Designing an antibody against an acidic face of acyl carrier protein

This site poses a problem of charge. Its short helices and loops are crowded with aspartate and glutamate, with nonpolar side chains and exposed backbone between them. Carboxylates are comfortable in water, so a binder that covers them must offer suitable partners in exchange. The target is an acyl carrier protein from Symmachiella, possibly one domain of the full protein, and the binder is an antibody Fv.

Target sequence: MTREEIYVEMQQALMDVLGLDADEVEPSSRFFHDLQGESIDLLDLSFQCQKKFGIDLKFQNLTTTGFLDTDDAGNLTAASAQRFQTAYPFLDIDQLRSDPSAEGIKNMLTVDALVSMVEHALTAVSAK

Starting Fv: VH: EVQLLESGGGLVQPGGSLRLSCAVSGISVSEVHINWVRQAPGKGLEWIGIIFGGGNTYYATWAKGRFTISRDNSKNTVYLQMNSLRAEDTAVYYCARLLSSGLKYKPIGLWGQGTLVTVSS VL: DIQMTQSPSSVSASVGDRVTITCQSSPSDGNLVASWYQQKPGKAPKLLIYETSTLQSGVPSRFSGSGSGTDFTLTISSLQPEDFATYYCGGTSYRGRFITFGGGTKVEIK

A model of the two together, with the target as the first chain:
């Protein structure tokens, strides 16, 4: 699938999960802040996309613990940065470094990020 | 302006089938969420189900198995297929657009005019 | 199945009266949020209030909604001749995947 095809399918999934009209979904829209998604909706979106794309992908893993260890100065640890970059090499680690908190990581979860996660997972399946 | 117009109502015999149409204008059916709701003469409103813009459908428990919601994007039309019709299915049938935009508990916002289905021998 | 129980079934009132209509969802763990609809004879319903208390655009301020949990109220503070209609509460589930209606309240102007 092309990235454009993945985007169209993601938009349709977001519309049905969140009850949004098509024009309310843009690539820069943040799932939690801009689209007013909740944690339960992210689980539902993972389920819908797993069926739609035939992949085992859990979007909620981005927002779980394990990427947000900080030192005494409040900076993201090298270990956390490495785990994040390994899992999400297509996301901007400098954005996470600027706000290494639960809210900071939620703000990284844009529609564009969701599309990238699907694209990355589909590439991994093809390589196997 | 978004508008909804139901058609296809009429007289049908018990045990028969009927397909209602909801013609949508002013927006694509794939961009919005359309409900079917019925109202028997002199009675209250009864929700049948919904088709979301992405194609997912949900139904009232009583409607599953007899009623099916579908759509044809090329005709910009939503359908309600009704099978094994009974006298108690006599009602005005409405299609209605779900209100959207930032709401978590989304009500129906825009209603069509309705089309009457009469199930009688 | 989640139900909305609406009362009264009818009310007869004079212009200027305060009218109160109630609706209760059951079972209590259904997590429904109230909407309110007005229907005049021969017409489709019209949304008045959603998310319990938010007025739809163009709805007069004499209409108000309140409630929480399972108990919801529509109030018309000063009844007008054009308010003769039947009113329905609607219970809306999360993201609008399930909707249910109360039995209706017919408001008759004396």
């Amino acid at each position: 699938m092309t990235r454009e095809e993945i985007y169209v399918e993601m938009q349709q999934a977001l519309m049905d999960v969140l009850g949004l009209d098509a024009d309310e979904v843009e690539p820069s829209s943040r799932f939690f802040h801009d689209l007013q998604g909740e944690s339960i909706d992210l689980l539902d979106l993972s389920f819908q996309c797993q069926k739609k794309f035939g992949i085992d992908l859990k979007f909620q893993n981005l927002t779980t613990t394990g990427f947000l260890d900080t030192d005494d100065a409040g900076n993201l640890t090298a270990a956390s940065a490495q785990r994040f970059q390994t899992a999400y090499p297509f996301l901007d680690i400098d954005q996470l470094r600027s706000d290494p908190s639960a809210e900071g990581i939620k703000n990284m979860l844009t529609v564009d990020a969701l599309v990238s996660m699907v694209e990355h997972a589909l590439t991994a399946v093809s390589a196997k | 302006e978004v508008q909804l117009l139901e058609s296809g109502g009429g007289l049908v015999q018990p045990g028969g089938s009927l397909r209602l149409s909801c013609a949508v204008s002013g927006i694509s059916v794939s961009e919005v969420h359309i409900n079917w709701v019925r109202q028997a003469p002199g009675k209250g409103l009864e929700w049948i189900g919904i088709i979301f813009g992405g194609g997912n459908t949900y139904y009232a428990t009583w409607a599953k198995g007899r009623f099916t919601i579908s759509r044809d994007n090329s005709k910009n039309t939503v359908y309600l297929q009704m099978n094994s019709l009974r006298a108690e299915d006599t009602a005005v049938y409405y299609c209605a657009r779900l209100l959207s935009s930032g709401l978590k508990y989304k009500p129906i916002g825009l209603w069509g005019q309705g089309t009457l289905v009469t199930v009688s021998s | 199945d989640i139900q909305m129980t609406q009362s009264p079934s009818s009310v007869s009132a004079s212009v200027g009266d305060r009218v109160t209509i109630t609706c209760q969802s059951s079972p209590s763990d259904g997590n429904l949020v109230a909407s309110w609809y007005q229907q005049k004879p021969g017409k489709a319903p019209k949304l008045l209030i959603y998310e319990t208390s938010t007025l739809q655009s163009g709805v007069p301020s004499r209409f108000s909604g309140s409630g929480s949990g399972t108990d919801f109220t529509l109030t018309i503070s000063s009844l007008q001749p054009e308010d003769f209609a039947t009113y329905y509460c609607g219970g809306t589930s999360y993201r609008g995947r399930f909707i249910t209606f109360g039995g209706g309240t017919k408001v008759e102007i004396k």

Residues are numbered sequentially along each chain, not by an antibody convention. All structures and effects here come from computational prediction, not measurement. Each mutant is made from, and compared with, the best design so far, called the template.

In the starting model, heavy-chain CDR-H2 surrounds target Asp16, while heavy-chain His33 lies against target Met15, Gly19 and Leu20. CDR-H3 reaches target Asp21 and Glu38, and CDR-L3 reaches target Asp41 and Asp44.

Heavy-chain F52L/K104R is computed to be strongly unfavorable. In CDR-H2, Phe52 rests against target Asp16 and Gly19, whereas leucine reaches only Asp16. In CDR-H3, Arg104 keeps the lysine's salt bridge to target Glu38 but loses its contact with Gln36. Light-chain Arg97 gains a hydrogen bond to the target Asp16 backbone, evidently without compensating. Either swap could be responsible.

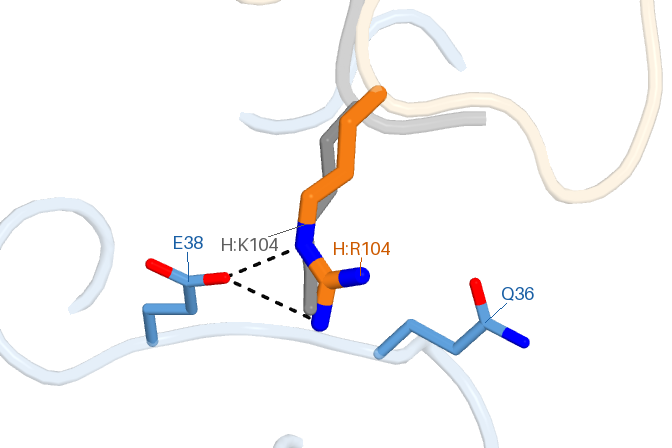
Heavy-chain K104R beside target Gln36 and Glu38, with the old side chain gray, the new one orange and target residues blue. The close-ups each come from a single predicted structure, whose polar contacts are dashed; some don't hold up in repeat predictions, and the text doesn't count them.

For heavy-chain G53N/G54N, the computed effect is highly unfavorable, and the model cannot place the antibody reliably. In the template's CDR-H2, Gly53 just grazes target Met15 and Asp16, and the Gly54 backbone hydrogen-bonds to Asp16. Glycine takes little room and permits unusual backbone angles, so the asparagines may crowd or reshape this turn.

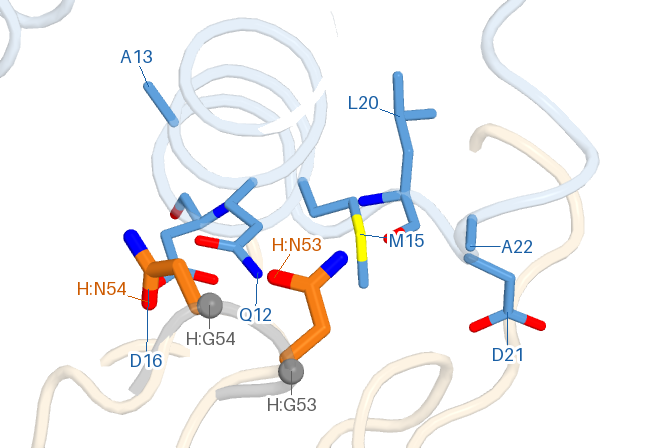
Heavy-chain G53N/G54N laid onto the template's pose, near target Met15 and Asp16.

Heavy-chain R97W is computed to be very unfavorable. This CDR-H3 arginine forms a salt bridge with target Asp21, and with tryptophan no dependable binding mode emerges. A bulky, neutral ring is probably a poor substitute for a cation beside that carboxylate.

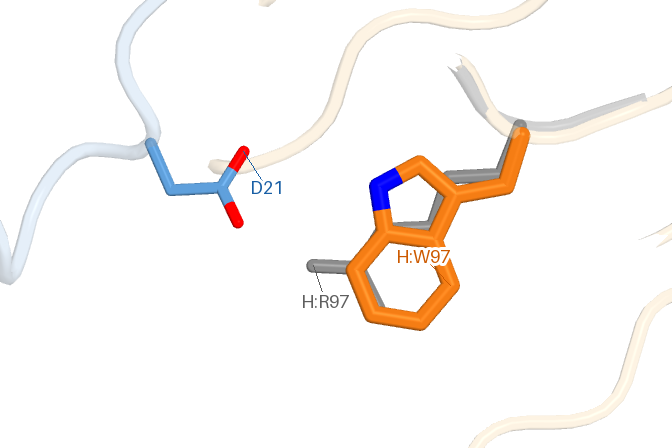
Heavy-chain R97W laid onto the template's pose, beside target Asp21.

Heavy-chain E31D/G102K is computed to be favorable and becomes the template. In CDR-H1, Asp31 sits against target Ala22 and shares a backbone hydrogen bond with it, just as glutamate does. In CDR-H3, Gly102 only brushes target Glu24 and Gln36, while lysine lies against Leu20 and Glu24. A nonpolar stem with a positive tip plausibly suits that patch, but the benefit cannot be assigned to one swap.

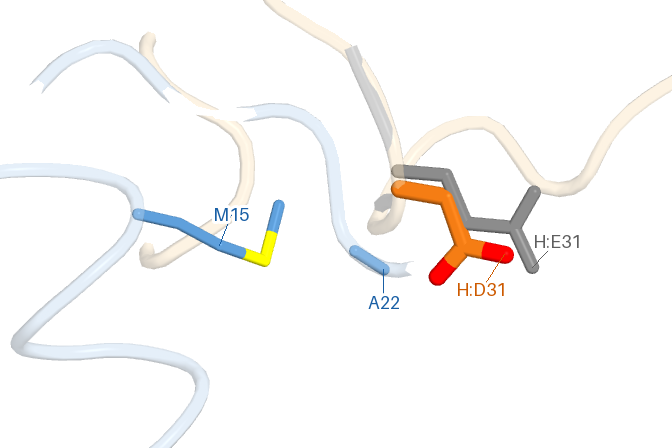
Heavy-chain E31D near target Met15 and Ala22.

Light-chain R95Y comes out as strongly unfavorable in the computation. Arg95, in CDR-L3, contacts target Leu18, hydrogen-bonds to the backbones of Leu18 and Gln36, and forms a salt bridge with Asp41. The tyrosine mutant has no trustworthy modelled arrangement, presumably because a neutral phenol cannot sustain that network.

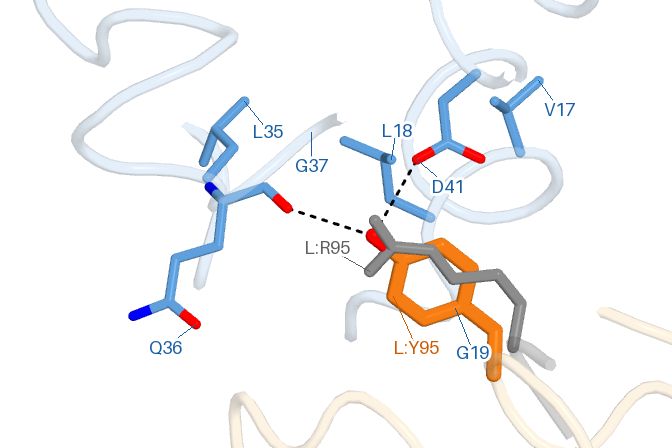
Light-chain R95Y among target Leu18, Gln36 and Asp41.

Heavy-chain G53H is computed to be highly unfavorable, leaving the antibody's placement uncertain. Since Gly53 makes so little contact with target Met15 and Asp16, its value probably lies in its small size or backbone freedom. A position with few contacts need not have room to spare.

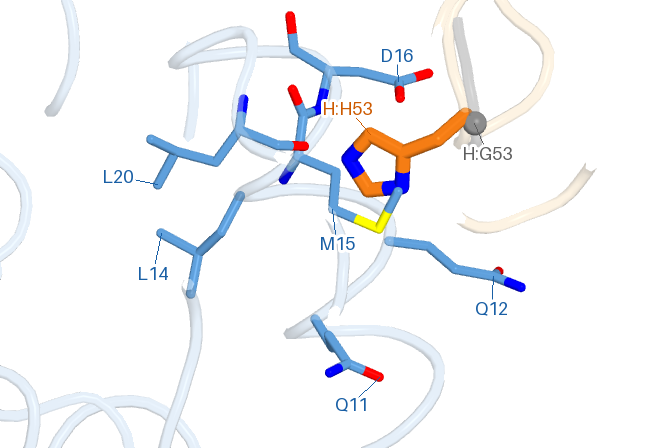
Heavy-chain G53H laid onto the template's pose, near target Met15 and Asp16.

Light-chain R95K preserves the charge and is computed to be strongly unfavorable. Lysine still touches target Leu18, but the backbone hydrogen bonds and the Asp41 salt bridge disappear. Among heavy-chain residues, Lys102 gains a backbone hydrogen bond and Lys106 a salt bridge to target Glu24, while Lys104 leaves target Gln36. Arginine's broad guanidinium group can serve several acceptors at once, which lysine's shorter reach and compact amine apparently cannot match here.

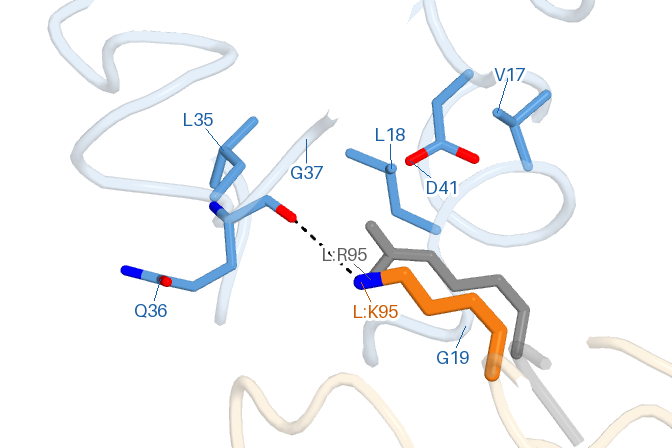
Light-chain R95K among target Leu18, Gln36 and Asp41.

The computed effect of heavy-chain D31E/F52L is very unfavorable. Restoring Glu31 leaves the contacts with target Ala22 intact, and Leu52 again misses target Gly19. Heavy-chain Asn56 and light-chain Arg97 gain hydrogen bonds to target Asp16, to no avail. Both mutants containing F52L fare badly, casting suspicion on the loss of the aromatic ring, though neither isolates it.

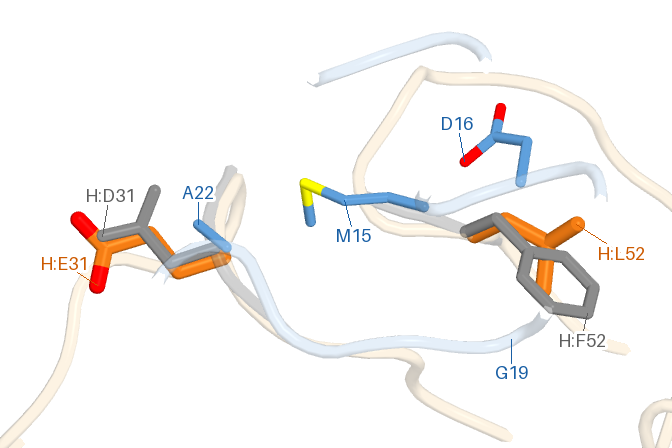
Heavy-chain D31E/F52L with target Met15, Asp16, Gly19 and Ala22.

Heavy-chain S101G is computed to be favorable and is carried forward. The CDR-H3 serine hardly reaches target Leu20 and Glu24, whereas glycine hydrogen-bonds to Glu24 through its backbone. Neighboring Lys102 trades its Glu24 contact for a hydrogen bond to the target Asp34 backbone, suggesting that glycine lets the loop settle differently. Heavy-chain Phe52 also loses touch with target Gly19, so that contact is evidently dispensable.

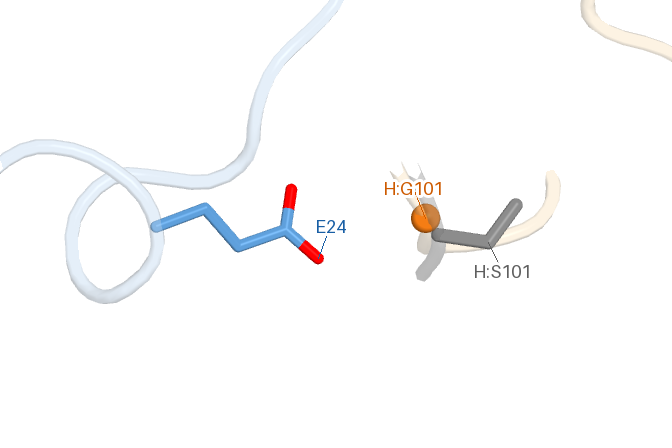
Heavy-chain S101G beside target Glu24.

On this template, light-chain R95K is computed to be unfavorable. Once more, lysine retains the target Leu18 contact but none of arginine's polar links. Heavy-chain Lys104 also loses its packing against target Glu38, and light-chain Tyr94 against target Ile40. The result in both backgrounds suggests that charge alone is insufficient here.

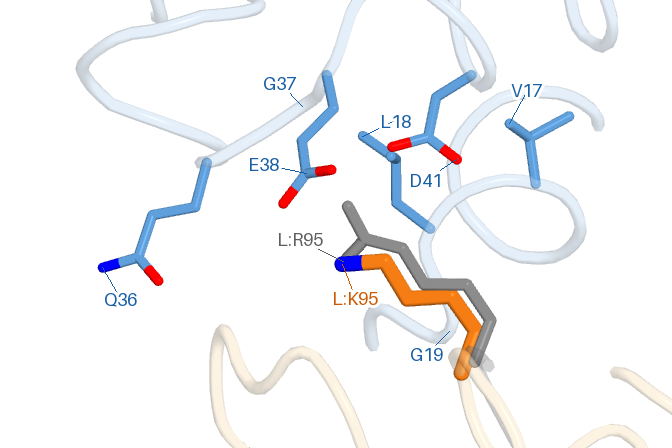
Light-chain R95K near target Leu18, Gln36, Glu38 and Asp41.

Heavy-chain L103M is computed to be roughly neutral, and the template keeps leucine. Either side chain at this CDR-H3 position merely skims target Leu18. Heavy-chain Lys102 returns to target Glu24 and gives up its bond to Asp34, seemingly an even exchange.

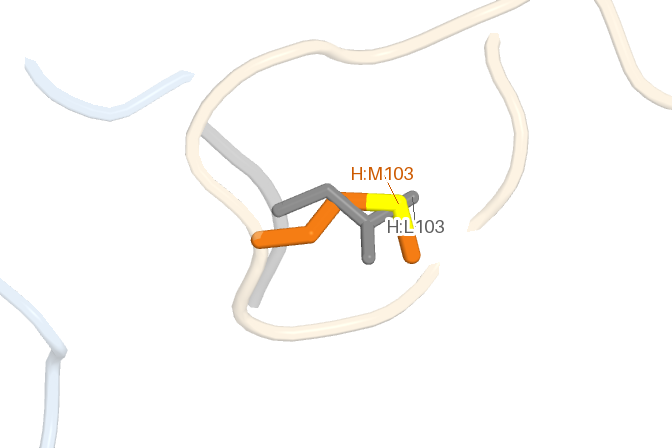
Heavy-chain L103M, with no target residue close enough to be drawn.

Heavy-chain S100K is computed to be favorable, making it the new template. Ser100, in CDR-H3, scarcely contacts target Asp21 and Glu24. Lysine extends along both and forms a salt bridge with Asp23. The gain likely comes from bringing a long, positive side chain into this acidic cluster.

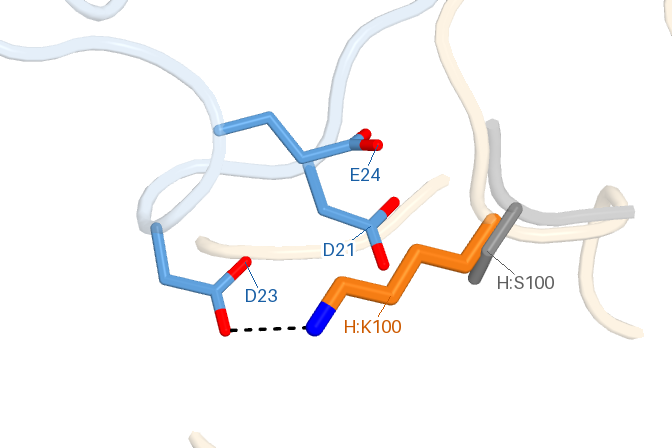
Heavy-chain S100K with target Asp21, Asp23 and Glu24.

For heavy-chain G54K, the computation gives a strongly unfavorable result. Lysine keeps the backbone hydrogen bond to target Asp16 and adds side-chain contact with Gln12 and Asp16. However, heavy-chain Gly55 and Asn56 lose their backbone bonds to Asp16, and heavy-chain His33 parts from target Leu20. The added side chain appears to disturb the turn that holds the carboxylate.

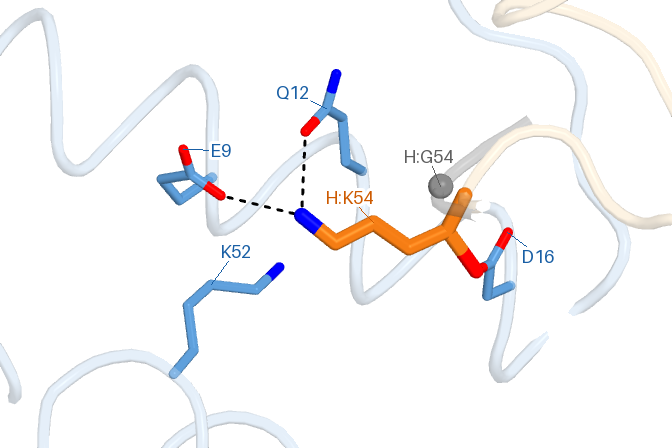
Heavy-chain G54K near target Gln12 and Asp16.

Heavy-chain G54Q is computed to be highly unfavorable. Glutamine touches target Gln12 and Asp16 and hydrogen-bonds to target Lys52, while heavy-chain Lys102 regains contact with target Glu24. Yet heavy-chain positions 54, 55 and 56 all lose their backbone bonds to Asp16. Because neutral and positive replacements both fare poorly, the likely issue is the shape of the turn.

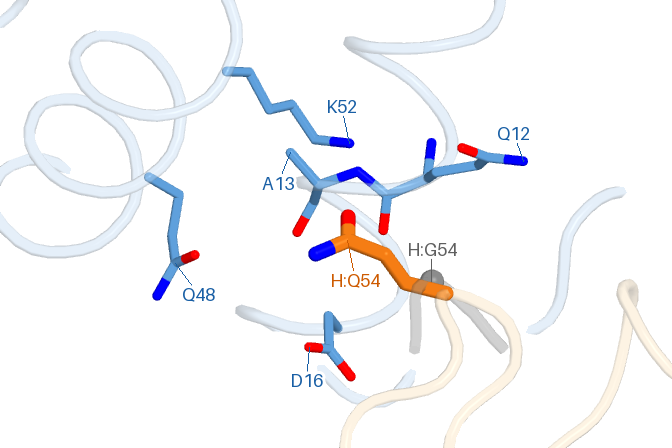
Heavy-chain G54Q near target Gln12, Asp16 and Lys52.

The best design carries heavy-chain E31D/S100K/S101G/G102K and an unchanged light chain. It is computed to be far more favorable than the start, with a confidently modelled interface.

Final Fv: VH: EVQLLESGGGLVQPGGSLRLSCAVSGISVSDVHINWVRQAPGKGLEWIGIIFGGGNTYYATWAKGRFTISRDNSKNTVYLQMNSLRAEDTAVYYCARLLKGKLKYKPIGLWGQGTLVTVSS VL: DIQMTQSPSSVSASVGDRVTITCQSSPSDGNLVASWYQQKPGKAPKLLIYETSTLQSGVPSRFSGSGSGTDFTLTISSLQPEDFATYYCGGTSYRGRFITFGGGTKVEIK

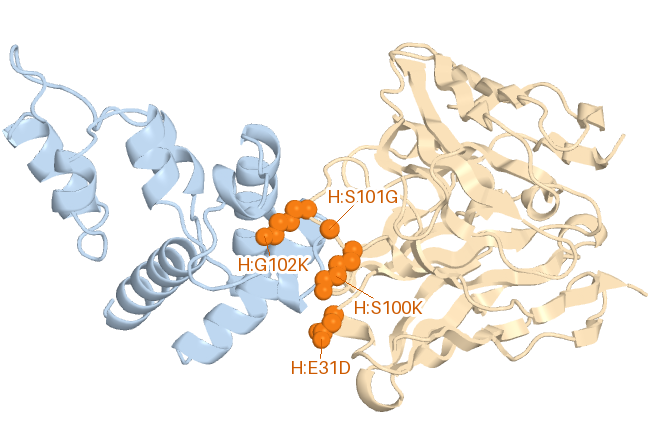
The final complex, with the target pale blue, the binder pale orange and side chains that differ from the start as orange spheres.

Against this target, the predictions favor positive side chains placed where they can reach particular carboxylates. Light-chain Arg95 ties target Asp41 to nearby backbone, heavy-chain Arg97 pairs with target Asp21, and heavy-chain Lys100 reaches target Asp23. Beside that lysine, flexible Gly101 is preferred, and Lys102 is retained together with heavy-chain Asp31. Heavy-chain Lys104 pairs with target Glu38. Heavy-chain His33 and light-chain Tyr94 and Arg97 also carry the interface, though they are never varied.

At target Asp16, the predictions favor backbone hydrogen bonds from a compact CDR-H2 turn, with glycine at heavy-chain positions 53 and 54 and probably phenylalanine at 52. They argue against adding side chains in place of those glycines, even positive ones, against aromatic replacements for heavy-chain Arg97 or light-chain Arg95, and against treating lysine as an equivalent of that light-chain arginine.